User: The target is an LtfC/p132/Gp6 beta-sandwich domain-containing protein, possibly just one domain of it: MTATWRKQEPDVIPLTLWAGEDFVRELVFDGLVGGIPADSTITLKLFDGTGPDAAEIGSWPASIVGTDVKWSVDHAVADAIPTPGGYRLMMTVPNPGTPSNPTVERCLALGKLVRK

The starting binder is a nanobody, numbered sequentially rather than by an antibody scheme: QVQLVESGGGSVQAGGSLRLSCAASGTEVDLNIGGWFRQAPGKEREGVAALDIDFDRTYYADSVKGRFTVSLDNAKNTVYLQMNSLKPEDTALYYCAAVPRRISDYLSPSQYQYWGQGTQVTVSA

This is the structural model for those sequences.
């Protein structure tokens, strides 16, 4: 075991959809020096399972204002998502100095998608 | 405990190049951000370059932009500082530093947790 120059693994935490409720969530992302660059995206991607071969069944982009990251998804849309499943919180950031990799994709969190 | 070991320092004439290396070892921890700092006699330690591994971003002090490049070799678990077009003003003891968390200023020495012992770079006119 040793200290390693590498990126941090995503958080592993379940995400709950509450039956009949709009999906309203807010978080602060302040982990990037200089703020969130223009044309960055933060998206909740929803899947029919947690494995690498799970099919994407939903994609909910956040609105981003400064470091504030928000979702407001109508309950009819949220109720239609099958559960149990999985999710990944995905961030993309422009990487204009690197033509071979012009955007950086980061999984910030992932886990089980459940309905209560 | 985390160890950072710098190598590659030495003496070179102005206009020359050197590549510094920073190998990491010790306690198991993911080092997400690496930085290079330098200190000349009678001066405060200053930030030179940084690599944010999480977001594949580099940042440079204005005095070295276009001349220095920071990079990572995953296979060797080593961060590099390629220094080109060296000037006598670049003469200093160069330190590698690391932090396993997000920070607010890549070039602030006070925000880095782990430090190497330094390697001397001397650039003669």
């Amino acid at each position: 075991m040793t200290a390693t120059w590498r990126k941090q693994e995503p958080d592993v935490i379940p995400l709950t959809l509450w039956a009949g409720e709009d999906f309203v969530r807010e978080l602060v992302f302040d982990g990037l020096v200089g703020g969130i660059p223009a044309d960055s995206t933060i998206t909740l991607k929803l899947f029919d399972g947690t494995g690498p071969d799970a099919a994407e069944i939903g994609s909910w982009p956040a609105s981003i204002v400064g470091t504030d990251v928000k979702w407001s998804v109508d309950h009819a849309v949220a109720d239609a998502i099958p559960t149990p499943g999985g999710y990944r919180l995905m961030m993309t950031v422009p990487n204009p100095g690197t033509p071979s990799n012009p955007t950086v994709e980061r999984c910030l969190a992932l886990g089980k998608l459940v309905r209560k | 405990q985390v160890q950072l070991v710098e190598s590659g320092g030495g003496s070179v004439q102005a206009g020359g190049s050197l590549r510094l290396s920073c190998a990491a070892s010790g306690t198991e921890v993911d080092l997400n951000i690496g930085g290079w700092f330098r200190q000349a006699p009678g001066k405060e330690r200053e930030g030179v370059a940084a690599l944010d591994i999480d977001f594949d971003r580099t940042y440079y002090a204005d005095s070295v932009k276009g001349r220095f490049t920071v990079s990572l070799d995953n296979a060797k678990n080593t961060v590099y500082l390629q220094m080109n077009s060296l000037k006598p003003e670049d003469t200093a003891l160069y330190y590698c530093a690391a932090v396993p968390r997000r920070i607010s200023d890549y070039l602030s020495p006070s925000q880095y947790q782990y430090w190497g012992q330094g390697t001397q770079v001397t650039v003669s006119a």

Where do they meet?

Expert: The binder's CDR1 runs along the target's N-terminal segment, Met1 to Gln8, and target Trp5 sits among mostly framework side chains. CDR2 reaches the strands bearing target Met91, Val93 and Arg106, while CDR3 meets target Gly31 and Val33. Every structure here, and every gain, loss or tie, is a computed estimate rather than a measurement.

User: Take the starting design as the reference. One mutant combines E28D, R102W and S104A. Binder Glu28 rests on target Met1, Arg102 hydrogen-bonds to the target's Gly31 backbone, and Ser104 grazes target Val33. What happens?

Expert: The modelled interface deteriorates sharply, and no reliable pose emerges. Losing the arginine's hydrogen bond may contribute, but the edits cannot be separated.

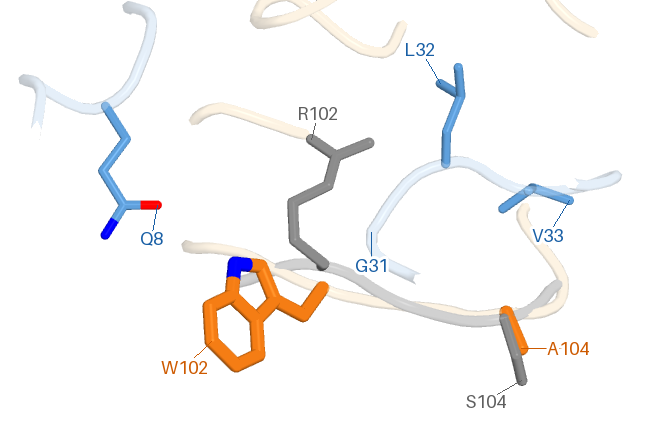
R102W and S104A overlaid on the reference pose near target Gly31 and Val33, with old side chains gray, new ones orange and target residues blue. Each close-up shows one of several predicted models, with close polar atoms joined by dashes; the discussion ignores those that don't recur across predictions.

User: What about D56F? Binder Asp56 hydrogen-bonds to target Asn95.

Expert: Predicted binding is much weaker, with no dependable placement of the binder. Phenylalanine cannot make that bond and is probably too bulky for this polar spot.

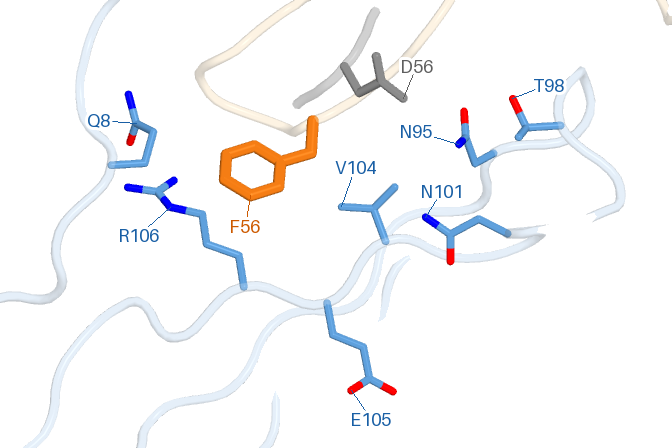
D56F beside target Asn95, Val104 and Arg106.

User: And G26M? The backbone of binder Gly26 hydrogen-bonds to target Thr2 and Ala3.

Expert: This edit is expected to reduce affinity. Met26 only brushes target Met1, both bonds disappear, and binder Val29 comes off target Ala3. Glycine may allow a backbone shape that a residue with a side chain adopts less easily.

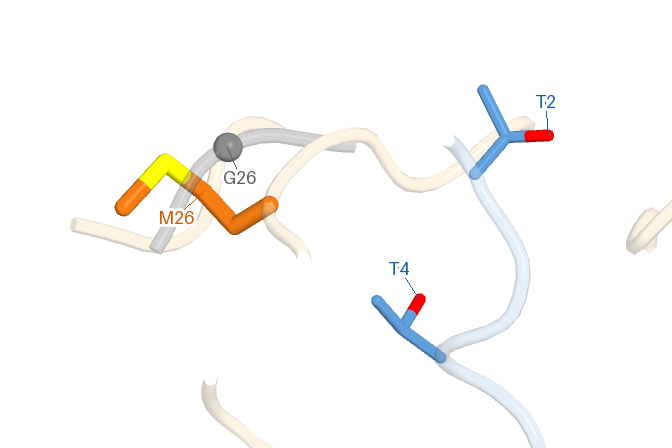
G26M near target Thr2 and Thr4.

User: Binder Ile33 makes only glancing contact with target Trp5. How does I33F fare?

Expert: It is expected to be a weaker binder. Phe33 is just as marginal against Trp5, and there are even gains elsewhere, including binder Arg57 bonding to the target's Pro94 backbone and binder Tyr59 meeting target Val33. The contacts do not explain the decline.

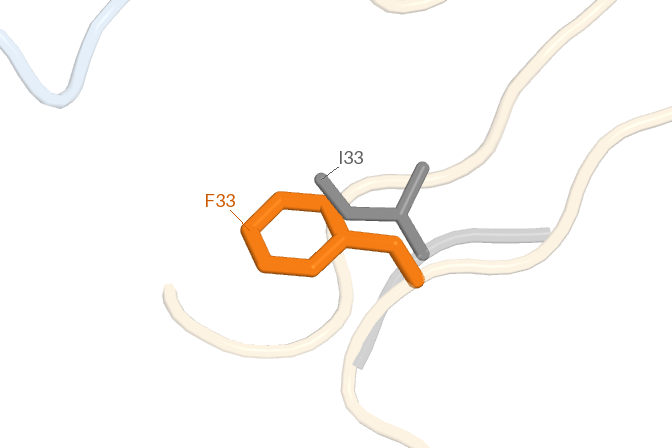
I33F, with no target residue close enough to be drawn.

User: Consider V29T, D56N and Y106L together. Binder Val29 lies against target Ala3 and pairs backbones with target Thr4, Asp56 bonds to target Asn95, and Tyr106 leans on target Val33.

Expert: The modelled interface improves, and this mutant becomes the reference. Thr29 keeps the backbone pairing but leaves Ala3, while Asn56 and Leu106 touch the target only lightly. Binder Asn32 trades its bond to the target's Arg6 backbone for contact with target Lys7, and the Arg57 and Tyr59 contacts appear again. Since those also arise with I33F, they are an incomplete explanation, and no single edit can take the credit.

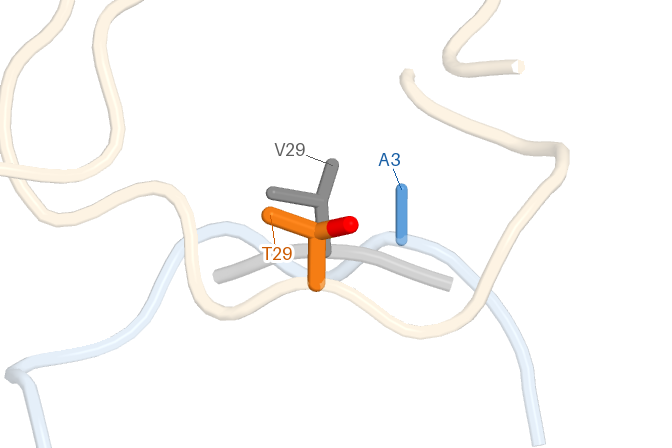
V29T next to target Ala3.

User: From there, what do T29L, L31W and S104A do? Binder Thr29 pairs with target Thr4, and Ser104 skims target Val33. Binder Leu31 pairs backbones with target Thr4 and Arg6 and nestles against Trp5.

Expert: Predicted binding is far weaker, and the complex has no trustworthy pose. A tryptophan at binder position 31 could crowd target Trp5, though the other edits may share the blame.

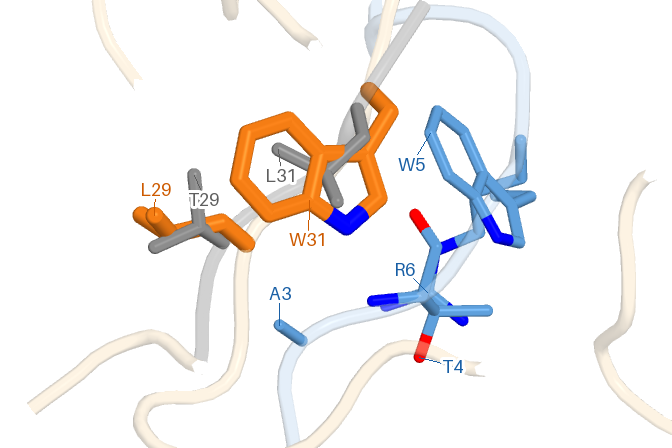
L31W and T29L overlaid on the reference pose, along target Ala3 to Arg6.

User: How about D54S? Binder Asp54 forms a salt bridge with target Arg106 and hydrogen-bonds to the target's Gln8 backbone.

Expert: The edit is expected to reduce affinity greatly. Ser54 still bonds to Gln8, touches target Lys7 and reaches Arg106 through a backbone hydrogen bond, but the salt bridge is gone. With so much else retained, the negative charge is probably what matters between these basic target residues.

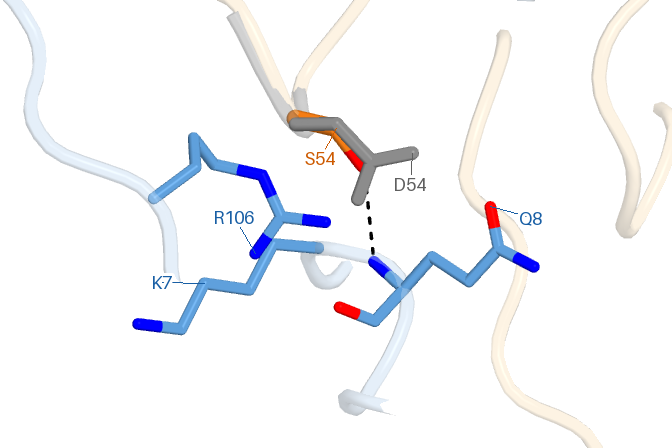
D54S among target Lys7, Gln8 and Arg106.

User: Binder Arg57 bonds to the target's Pro94 backbone and lies against Pro96. What does R57S give?

Expert: The mutant is expected to be a much weaker binder, and its position on the target is uncertain. Serine is likely too short to reach that loop.

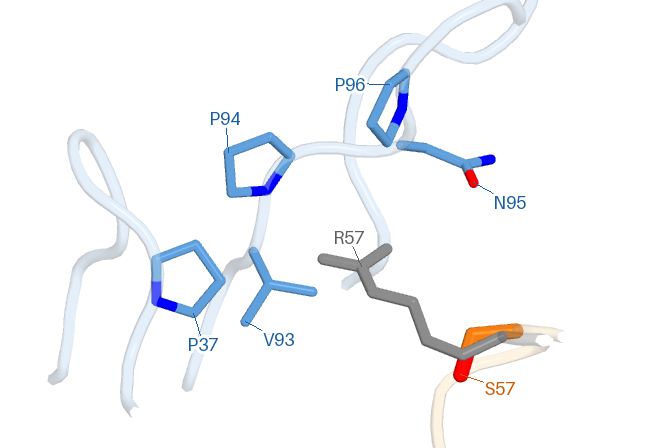
R57S overlaid on the reference pose, near target Pro94, Asn95 and Pro96.

User: Suppose G26L, E28S and Y59M come together. Binder Gly26 bonds to target Thr2 and Ala3, Glu28 touches target Met1, and Tyr59 covers target Val33.

Expert: The modelled interface deteriorates badly, leaving no credible pose. That fits the idea that position 26 prefers glycine, without isolating it.

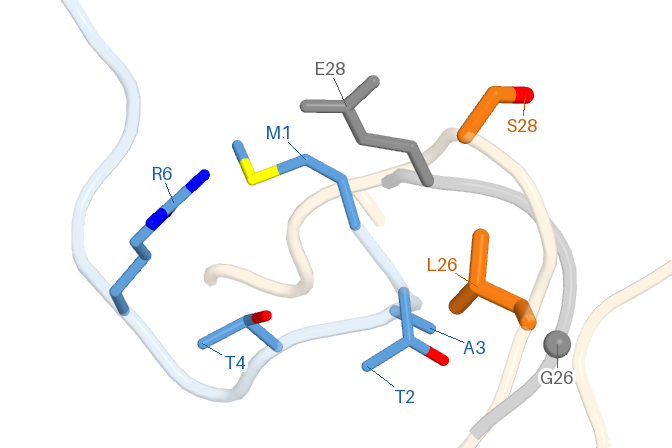
G26L and E28S overlaid on the reference pose, by target Met1, Thr2 and Ala3.

User: And G26S with Y59W and R102F? Binder Gly26 and Tyr59 have those same contacts, and Arg102 bonds to the target's Gly31 backbone.

Expert: Predicted binding is much weaker, and the arrangement is unresolved. Phenylalanine cannot replace the arginine's hydrogen bond, but the lost glycine or the larger ring at position 59 could matter as much.

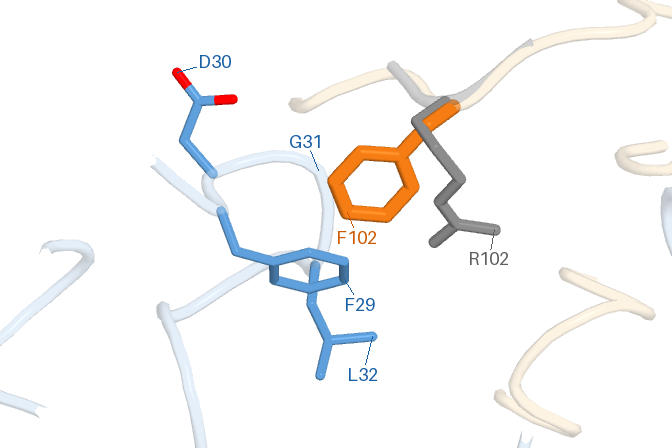
R102F overlaid on the reference pose, near target Phe29, Gly31 and Leu32.

User: What about T29V, R57T and I103L? Binder Thr29 pairs with target Thr4, Arg57 contacts target Pro94 and Pro96, and Ile103 just reaches target Gly31.

Expert: Together they are expected to reduce affinity steeply, with no convincing pose. Val29 merely restores the starting residue, and threonine is short like the serine in R57S, so the loss of Arg57 is the likeliest cause, though unproven here.

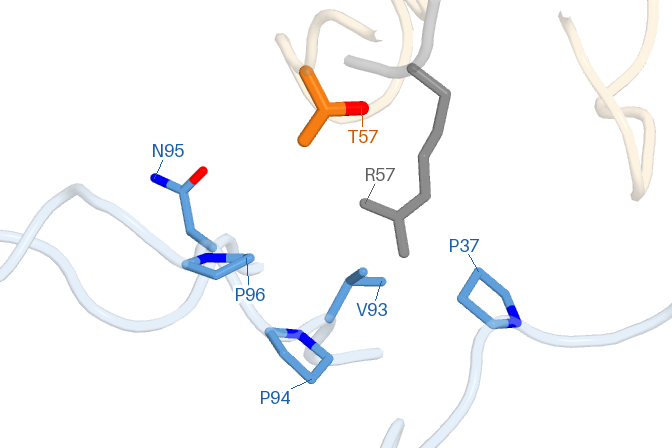
R57T near target Pro94, Asn95 and Pro96.

User: Binder Asn32 sits against target Lys7 and Gln8. Does N32T change anything?

Expert: Predicted binding is essentially unchanged, and the reference stays. Thr32 touches the same residues, suggesting that either small polar side chain serves.

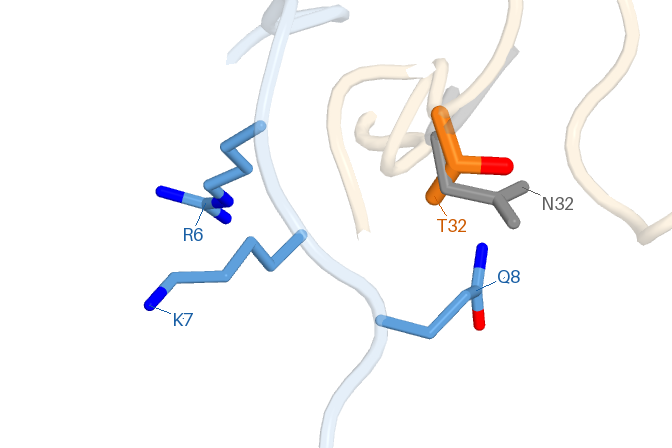
N32T alongside target Arg6, Lys7 and Gln8.

User: What does I33T do, with binder Ile33 at the fringe of target Trp5?

Expert: The modelled interface deteriorates severely, and the binder has no reliable placement. So faint a contact hardly explains this. Because both a larger aromatic and a smaller polar residue fare worse, isoleucine may support the binder's own packing around CDR1.

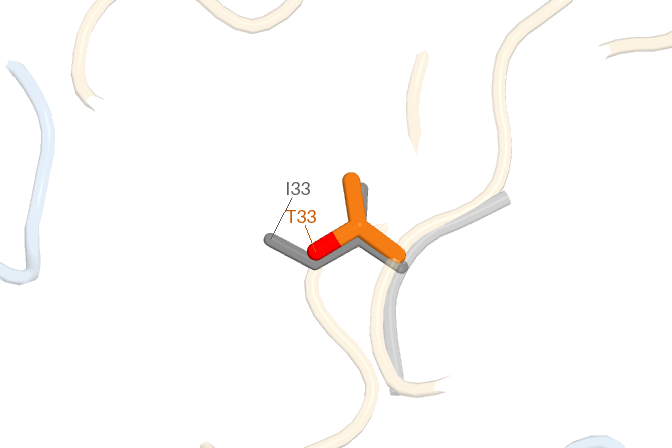
I33T, with no target residue near enough to show.

User: And D30N? Binder Asp30 lies against target Arg6 and forms a salt bridge with it, with target Glu9 also close.

Expert: This edit is expected to enhance affinity, and the mutant becomes the reference. Asn30 gives up the salt bridge but stays against Arg6 and hydrogen-bonds to the target's Lys7 backbone. Binder Asn32 also gains a backbone pairing with Arg6. The neutral amide probably relieves repulsion from Glu9 while adding a hydrogen-bond donor.

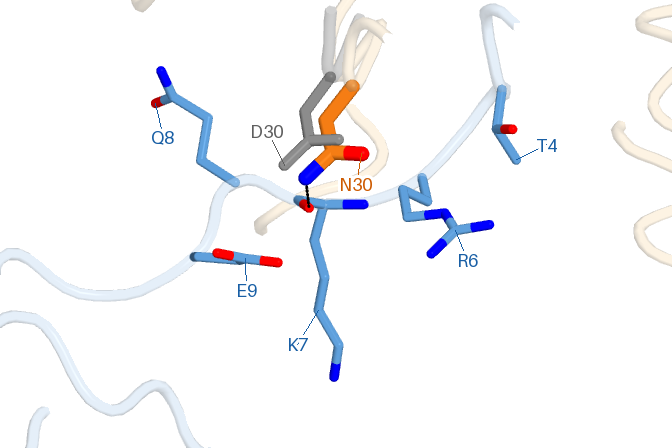
D30N near target Arg6, Lys7 and Glu9.

User: What follows from N30W, G34F and L106M? Binder Asn30 contacts target Arg6 and Lys7, Gly34 is at the edge of target Trp5, and Leu106 brushes target Val33.

Expert: This mutant is expected to be a far weaker binder, and no pose is well supported. The large rings may disrupt the bond to Lys7 or crowd the space around Trp5, but their effects cannot be told apart.

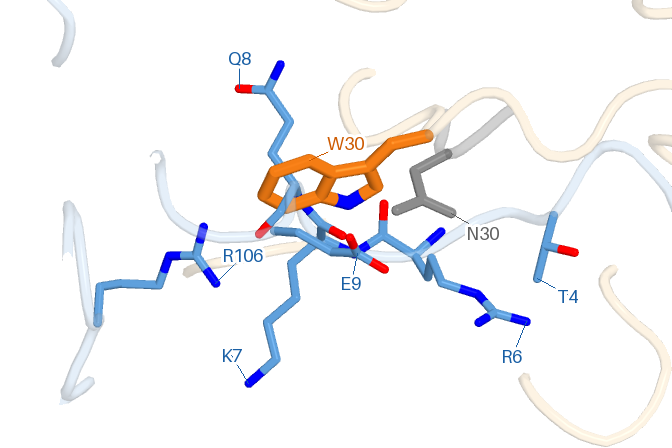
N30W overlaid on the reference pose, near target Arg6, Lys7 and Glu9.

User: Which design is best overall?

Expert: The one carrying V29T, D30N, D56N and Y106L. Its predicted binding is much stronger than the starting design's, though confidence in the modelled interface is only moderate.

Its sequence is: QVQLVESGGGSVQAGGSLRLSCAASGTETNLNIGGWFRQAPGKEREGVAALDIDFNRTYYADSVKGRFTVSLDNAKNTVYLQMNSLKPEDTALYYCAAVPRRISDLLSPSQYQYWGQGTQVTVSA

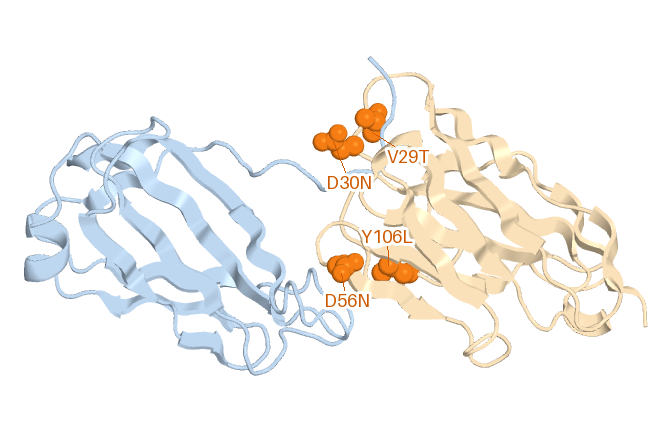
The whole final complex, with the target pale blue, the binder pale orange and side chains that differ from the start as orange spheres.

User: So what does this target want from a binder?

Expert: The predictions favor a CDR1 that pairs backbones with the target's N-terminal segment, with glycine at binder position 26, isoleucine at 33 and a small polar residue at 32. At 30 they prefer neutral asparagine to aspartate, probably because of target Glu9.

In CDR2 they favor a negative charge at 54 facing target Arg106, a compact polar residue at 56 beside target Asn95, and a long arginine at 57 reaching the target's Pro94 backbone.

Other contacts persist in the models without being tested alone. Binder Leu4, Leu31, Ile53, Leu72 and Val79 help enclose target Trp5, binder Phe55 fills the hydrophobic patch of target Phe29, Leu32, Met91 and Val93, and binder Arg102 bonds to target Gly31.

The predictions argue against replacing Gly26 or Ile33, removing the charge at 54, shortening Arg57 or putting a bulky ring at 56. New aromatics at 30, 31, 34 and 102 also look risky, though that evidence comes only from combined edits.